Researcher: Which surface does the nanobody cover on this bacterial DUF7718 domain-containing protein? Here are the sequences.

Target: MKIVEYVTPLGIDGRRRTRHVRIGSKIIEFVVQYEIKINNEWYPIVRYDTSHGFAHKDRLSYKGDVIKEELPFNDLNLALTFAEKDLKDNWQKYKEHFLKEVIKYD

Starting nanobody: ELQLVESGGGLVQAGGSLTVSCAASGFLMRFFNTGWSRQAPGKERELVASILGNNNTNYEDTVKGRFTISRDNAKNTLYLQMNSLKPEDTAMYYCARFGFNPYEADYWGQGTQVTVSG

The two are predicted to dock like this:
Amino acid sequence: MKIVEYVTPLGIDGRRRTRHVRIGSKIIEFVVQYEIKINNEWYPIVRYDTSHGFAHKDRLSYKGDVIKEELPFNDLNLALTFAEKDLKDNWQKYKEHFLKEVIKYD
Amino acid sequence: ELQLVESGGGLVQAGGSLTVSCAASGFLMRFFNTGWSRQAPGKERELVASILGNNNTNYEDTVKGRFTISRDNAKNTLYLQMNSLKPEDTAMYYCARFGFNPYEADYWGQGTQVTVSG
């Protein structure tokens, strides 16, 4: 059983954090999270994880609501690849949406 | 700076009720998964209840139906309402903020003591 963790910068004040656990080549659990730094604290914006035995995406709204979507993957290796690519490709969109809501209501 | 401050602990007779509170400063609680853990003397700390950013809640089996976790975003405060208290609920209750690592809290409060007699 191997645990792997790493961080990828996404813009000047953003990052993607990845943690996965594998047995051989098979991923058995993971977390991939996009975070942005506001006032010296990292806020989770989008999170993919396997906390309920399946891959899902959680996106945080201004009011603290989490929009949960089950991912259509039986293979957690594919789910992990999808999660990392989504955040690599779309982090700017997620950041803009979050900041618009925070500024509007806070 | 960043703080989690628990309050509301005390001595309660078995069958009674008590609410503990956790005030957060330095971050907006609504953007994090938060919860309560407890530690009885000589025992390991155990997660009692958690509330996710989406207000979904999770409870340890022995407190289900008796304890209710809630969050007031305007006050930036987390609550645990404890009903039908038993002597085995006696413990130090800690507020926690969870982050990236699913197995560890990012921050803990100082704790508030709950003692159930009888």

Modeller: It lies mostly across beta strands, where charged side chains mix with aromatic and aliphatic ones, and reaches the helix near the target's C-terminus. The structures are computed, as is every verdict on whether a mutation strengthens, weakens or maintains binding; nothing is measured. Residues are numbered sequentially along each chain, without an antibody scheme.

Researcher: Taking that nanobody as the working design, what does Tyr103Arg in CDR3 do?

Modeller: The predicted effect is negative. Tyr103 rests against the target's Arg19 and Glu29 and hydrogen-bonds to the glutamate. The variant has no reliable bound model, but an arginine would plausibly be repelled by Arg19 even while attracted to Glu29. Tyrosine stays.

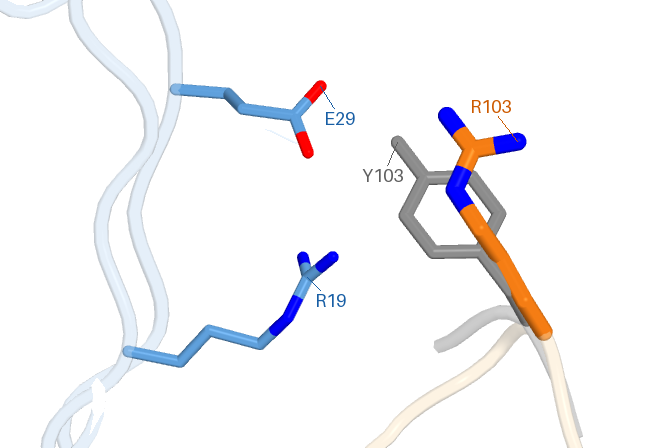
Tyr103Arg, with the old side chain in gray, the new one in orange, and target residues Arg19 and Glu29 in blue. Each close-up shows one of several predicted models, with close polar atoms joined by dashes; the text counts only contacts that most of the models share.

Researcher: What about Leu28Tyr in CDR1?

Modeller: It underperforms in silico. Leu28 hydrogen-bonds through its backbone to the target's Tyr43. Tyrosine could in principle keep that bond, so its bulky ring may be the trouble, though the variant's placement is too uncertain to tell.

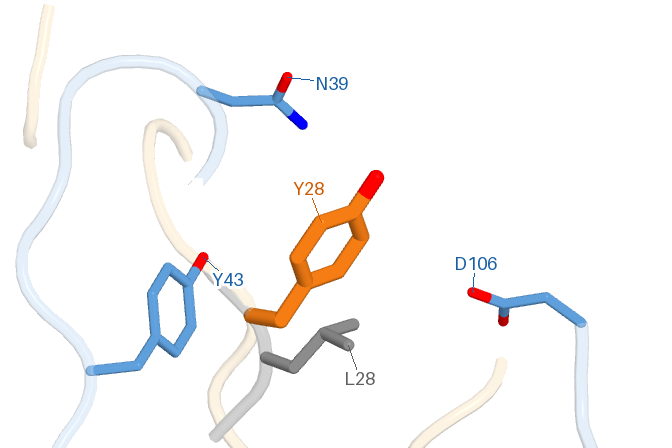
Leu28Tyr beside the target's Asn39, Tyr43 and Asp106.

Researcher: And Arg30Tyr, in the same loop?

Modeller: That is predicted to diminish binding sharply. Arg30 leans on the target's Tyr62 and forms a salt bridge with its Asp106. No dependable complex emerges for the variant, but a neutral ring cannot replace that charge pairing, which is a likely cost.

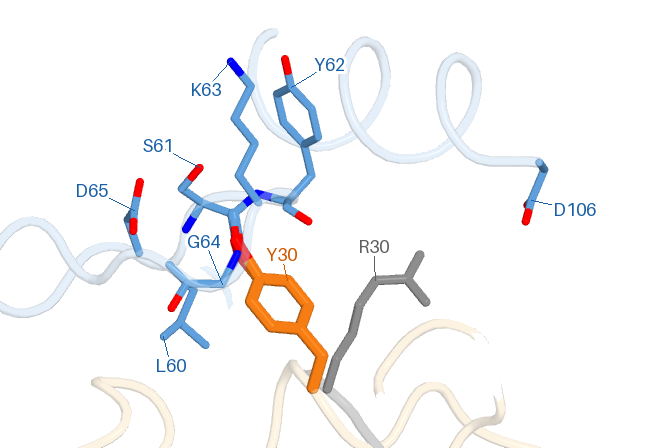
Arg30Tyr with the target's Leu60 to Asp65 stretch and Asp106.

Researcher: How does Phe100Gln in CDR3 fare?

Modeller: It is expected to hurt badly. Phe100 lies across the target's Arg17, Thr18, Arg19, Val31 and Gln33. Although mostly polar, these residues offer carbon-rich stretches on which a flat ring can rest. A flexible, polar glutamine probably covers them poorly, though its own contacts are unresolved.

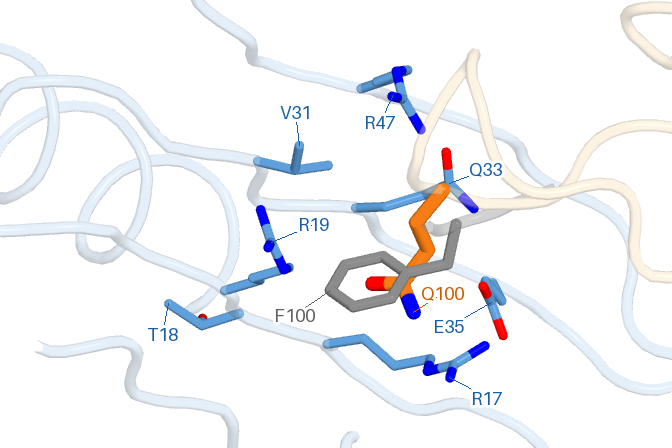
Phe100Gln laid onto the earlier design's pose, near the target's Arg17, Arg19, Val31 and Gln33.

Researcher: And a larger ring there, Phe100Trp?

Modeller: The predicted effect is strongly negative. The variant cannot be placed with confidence on the strands that phenylalanine covers. Being aromatic is apparently not enough, and I infer that the ring's size and shape matter too.

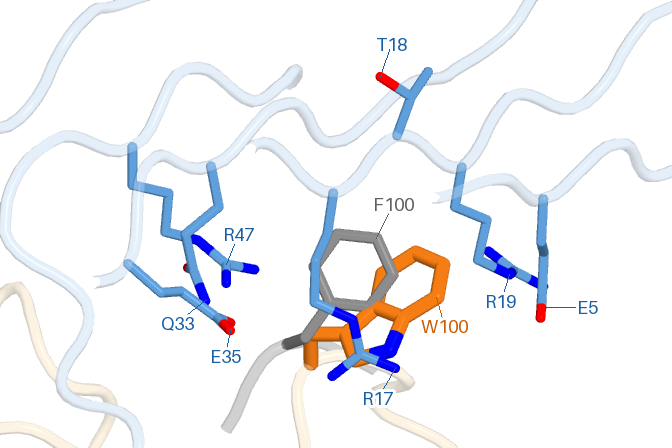
Phe100Trp among target residues including Glu5, Arg17, Arg19 and Arg47.

Researcher: What happens with Leu28Lys?

Modeller: It underperforms by a wide margin in silico. Whether the backbone bond to the target's Tyr43 survives is unclear, since the modelled complex is unreliable. Together with the tyrosine variant, this suggests that position 28 prefers a moderately sized nonpolar side chain. The working design is still the starting one.

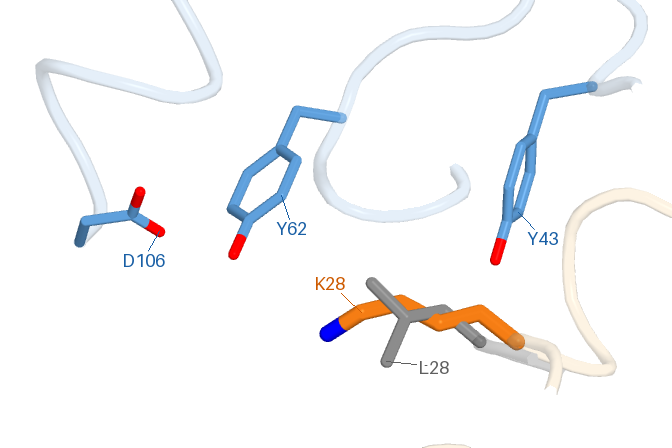
Leu28Lys near the target's Tyr43, Tyr62 and Asp106.

Researcher: What does Gly99Gln in CDR3 do?

Modeller: It is predicted to boost binding, and it joins the working design. Glycine offers only a backbone hydrogen bond to the target's Arg47. The glutamine side chain hydrogen-bonds to the target's Arg17, Glu35 and Trp42 backbone, while its own backbone bonds to Gln33. An amide both donates and accepts hydrogen bonds, which probably suits a spot lined with opposite charges.

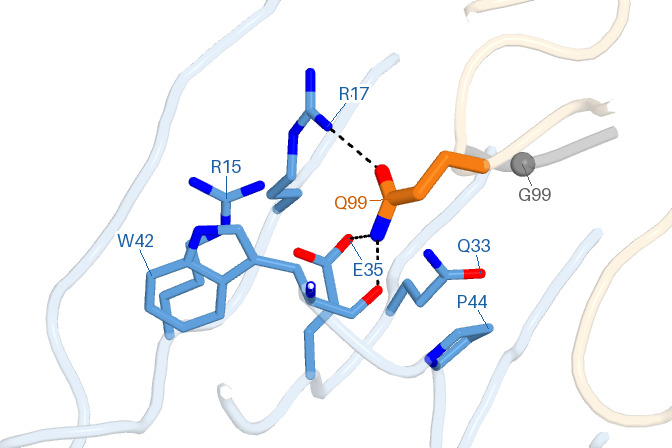
Gly99Gln with the target's Arg17, Gln33, Glu35 and Trp42.

Researcher: On that background, what about Phe32Leu in CDR1?

Modeller: The mutation is expected to hurt considerably. Phe32 sits against the target's Tyr43 and Pro44, both good partners for an aromatic ring. The variant yields no trustworthy arrangement, but leucine presumably lacks the broad, flat face this contact needs.

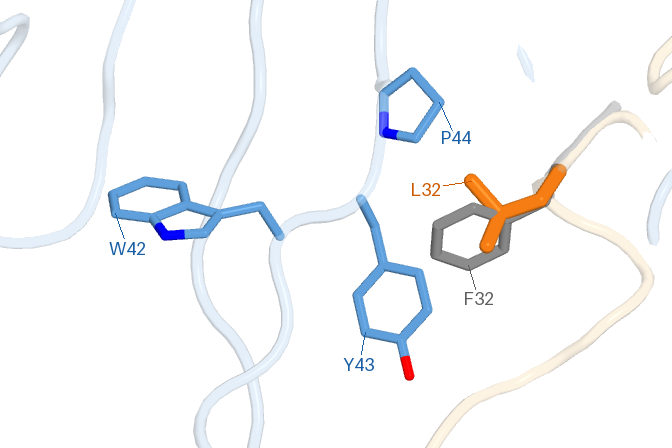
Phe32Leu next to the target's Trp42, Tyr43 and Pro44.

Researcher: And Arg97Phe, at the base of CDR3?

Modeller: Predicted binding is greatly diminished. Arg97 makes a salt bridge with the target's Glu41. Where phenylalanine would settle is uncertain, but it has nothing to offer a carboxylate, so the lost pairing is the simplest explanation.

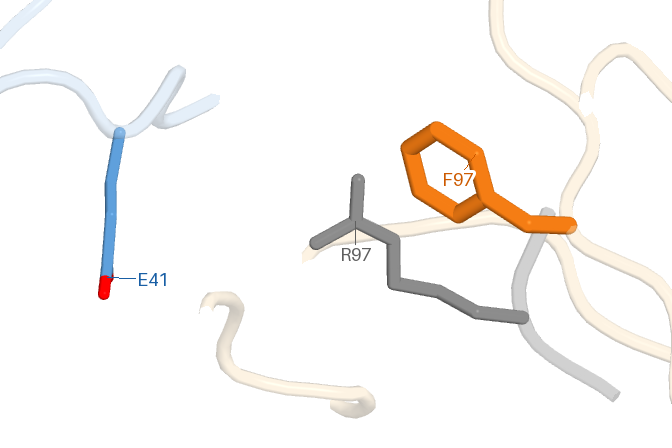
Arg97Phe and the target's Glu41.

Researcher: How does Leu52Tyr in CDR2 compare?

Modeller: It outperforms the working design in silico and is carried forward. Leu52 has no consistent contact, whereas the tyrosine reaches the target's His52. Elsewhere, the binder's Asn54 gains contact with the target's Ile67 and Lys68. The binder's Arg30 switches its hydrogen bond from the target's Tyr62 backbone to that of Gly64 and leaves Lys63, while the binder's Leu28 leaves Tyr62. The benefit may come from the longer side chain, from this resettling, or from both.

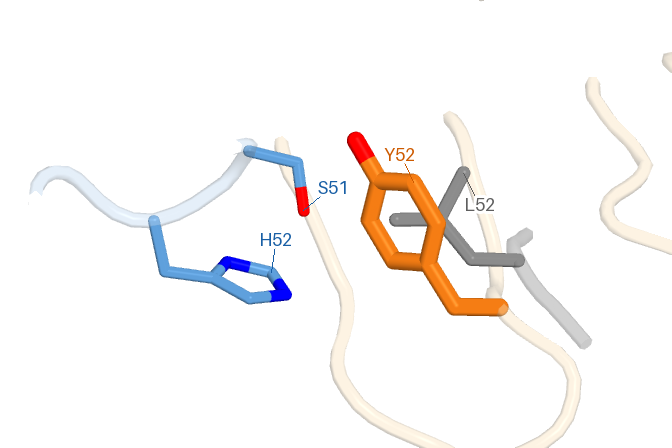
Leu52Tyr beside the target's Ser51 and His52.

Researcher: What about Gly53Val next door?

Modeller: Here the predicted effect is negative. Gly53 only grazes the target's Val66. Valine gains contact with the target's Leu60, but the binder's Arg30 loses its bond to Gly64, and its Asn54 parts from the target's Asp58 and Ile67. The new contact seems not to repay the disturbance around it.

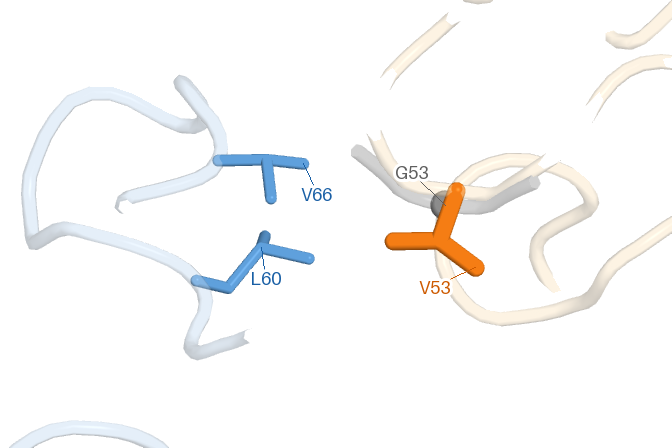
Gly53Val with the target's Leu60 and Val66.

Researcher: What does Gln99Gly do with Tyr52 in place?

Modeller: It is predicted to diminish binding severely. Glycine cannot make the side-chain bonds to the target's Arg17, Glu35 and Trp42, and no convincing complex remains. That supports the importance of this polar network, so Gln99 stays.

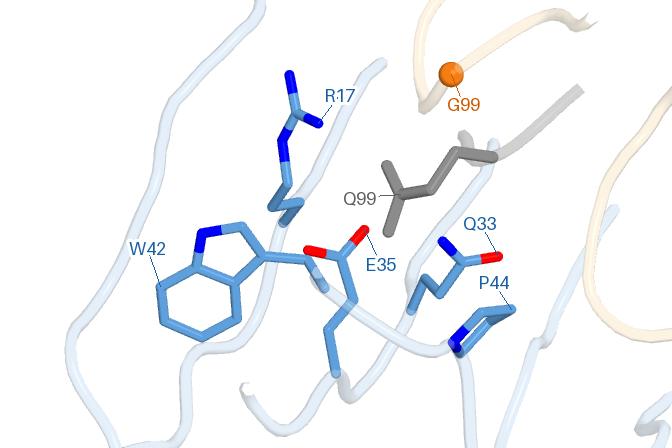
Gln99Gly near the target's Arg17, Gln33, Glu35 and Trp42.

Researcher: And Gly53Glu?

Modeller: That variant underperforms in silico. Where glycine brushes the target's Val66, glutamate finds no lasting partner. The binder's Arg30 again loses its bond to the target's Gly64, and its Asn54 comes away from the target's Ile67 and Lys68. Since valine and glutamate cause similar losses, the loop may need glycine's small size or backbone freedom.

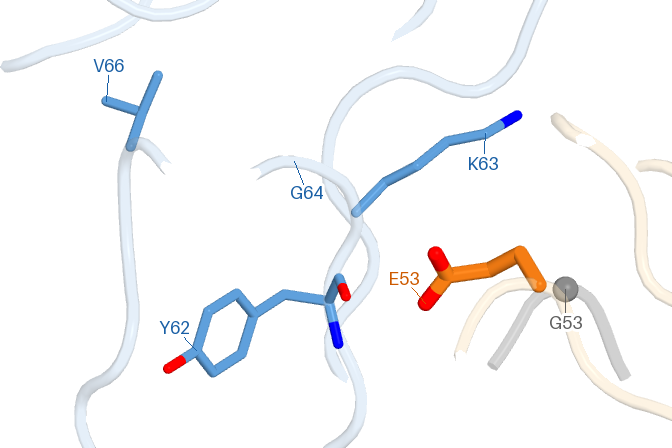
Gly53Glu alongside the target's Tyr62, Lys63, Gly64 and Val66.

Researcher: How about Phe100Tyr?

Modeller: It is expected to hurt a great deal. In the working design, Phe100 covers its strand patch and bonds through its backbone to the target's Arg47. With just a hydroxyl added, the binder has no well-defined position. All the replacements here are consistent with a close-fitting site that tolerates neither extra bulk nor added polarity.

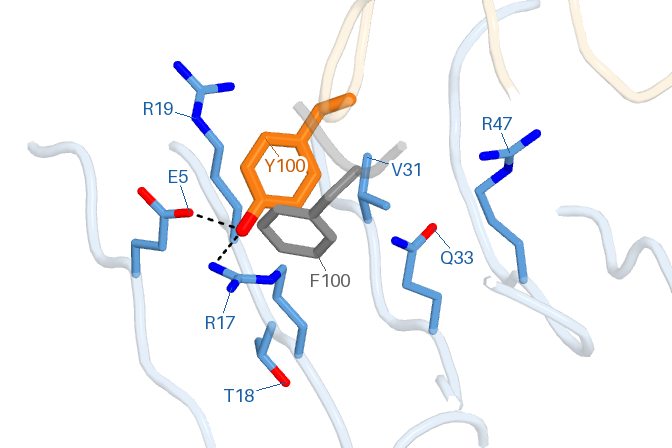
Phe100Tyr among the target's Glu5, Arg17, Arg19, Val31 and Arg47.

Researcher: What does Leu28Ile do?

Modeller: The predicted effect is positive, and isoleucine enters the working design. Both residues touch the target's Tyr43 and bond to it through the backbone, so the local contacts do not explain the gain. Nearby, the binder's Phe31 picks up the target's Val102, while the binder's Arg30 loses its bond to the target's Gly64 and its Asn54 leaves the target's Asp58. Branching closer to the backbone may subtly reposition CDR1.

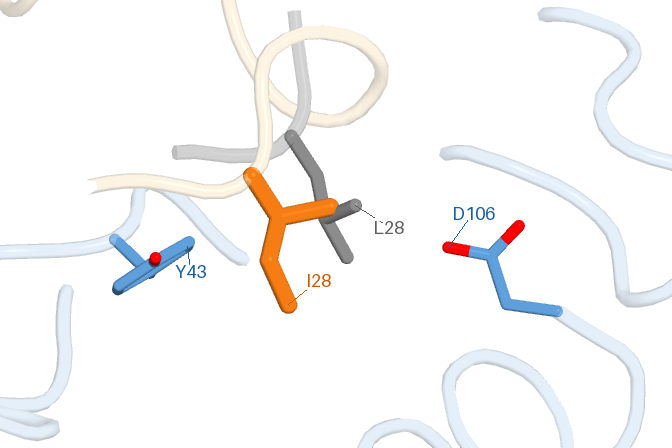
Leu28Ile with the target's Tyr43 and Asp106.

Researcher: And Phe32Trp?

Modeller: It underperforms heavily in silico. Phenylalanine's fit against the target's Tyr43 and Pro44 gives way to a complex too uncertain to interpret. With leucine also disfavored, this position appears to select for shape as well as hydrophobicity.

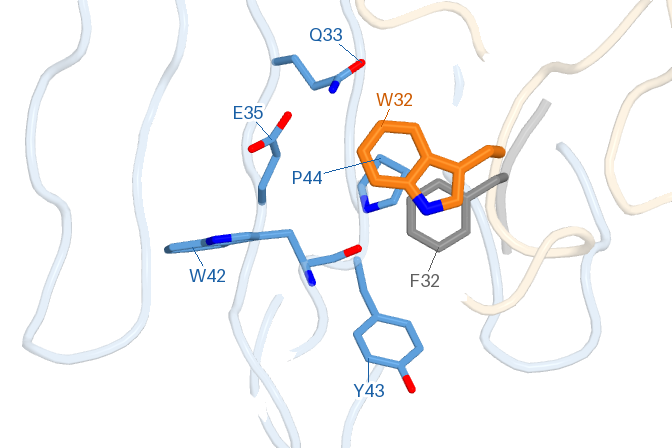
Phe32Trp near the target's Gln33, Glu35, Trp42, Tyr43 and Pro44.

Researcher: How does Tyr103Arg behave in the current working design?

Modeller: It is again predicted to diminish binding, so tyrosine stays. This time the contacts can be read. Arginine replaces the ring's packing and hydrogen bond with a salt bridge to the target's Glu29, but sits close to the positive charge of its Arg19. The binder's Asn101 also gains contact with Arg19. Repulsion and lost ring packing probably outweigh these gains.

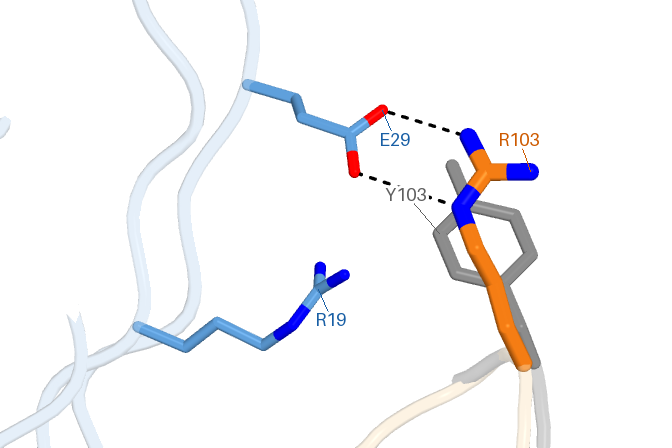
Tyr103Arg beside the target's Arg19 and Glu29.

Researcher: Which design ranks highest overall?

Modeller: Leu28Ile/Leu52Tyr/Gly99Gln, which far outperforms the starting nanobody in silico and has a confidently modelled interface. In this complex, its Tyr52 lies against the target's Leu60 and Val66 instead of His52, so that ring's exact partner is less certain.

Its sequence is: ELQLVESGGGLVQAGGSLTVSCAASGFIMRFFNTGWSRQAPGKERELVASIYGNNNTNYEDTVKGRFTISRDNAKNTLYLQMNSLKPEDTAMYYCARFQFNPYEADYWGQGTQVTVSG

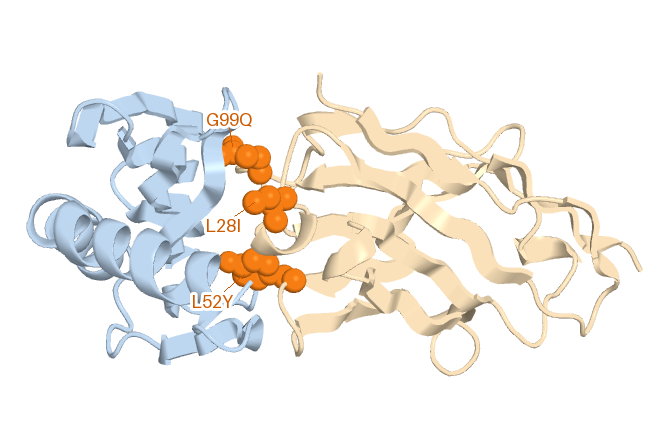
The whole final complex, with the target in pale blue, the binder in pale orange and the side chains of Leu28Ile/Leu52Tyr/Gly99Gln as orange spheres.

Researcher: So what does this target want from a binder?

Modeller: In CDR3, the predictions favor phenylalanine at 100 on the target's strand patch, glutamine at 99 bridging its Arg17 and Glu35, and tyrosine at 103 against its Arg19 and Glu29. They favor arginines at binder positions 97 and 30, paired with the target's Glu41 and Asp106 respectively.

In CDR1, they favor isoleucine at 28 and phenylalanine at 32 around the target's Tyr43. The binder's Phe31 also packs there and against the helix, though no variant tests it. In CDR2, they favor tyrosine at 52 and glycine at 53, next to asparagines that contact the target from Lys63 to Val66.

They argue against resizing the rings at binder positions 32 and 100, adding polarity at 100, trading either salt bridge for an aromatic ring, putting charge or a large ring at 28, adding a side chain at 53, or placing a positive charge at 103 beside the target's Arg19.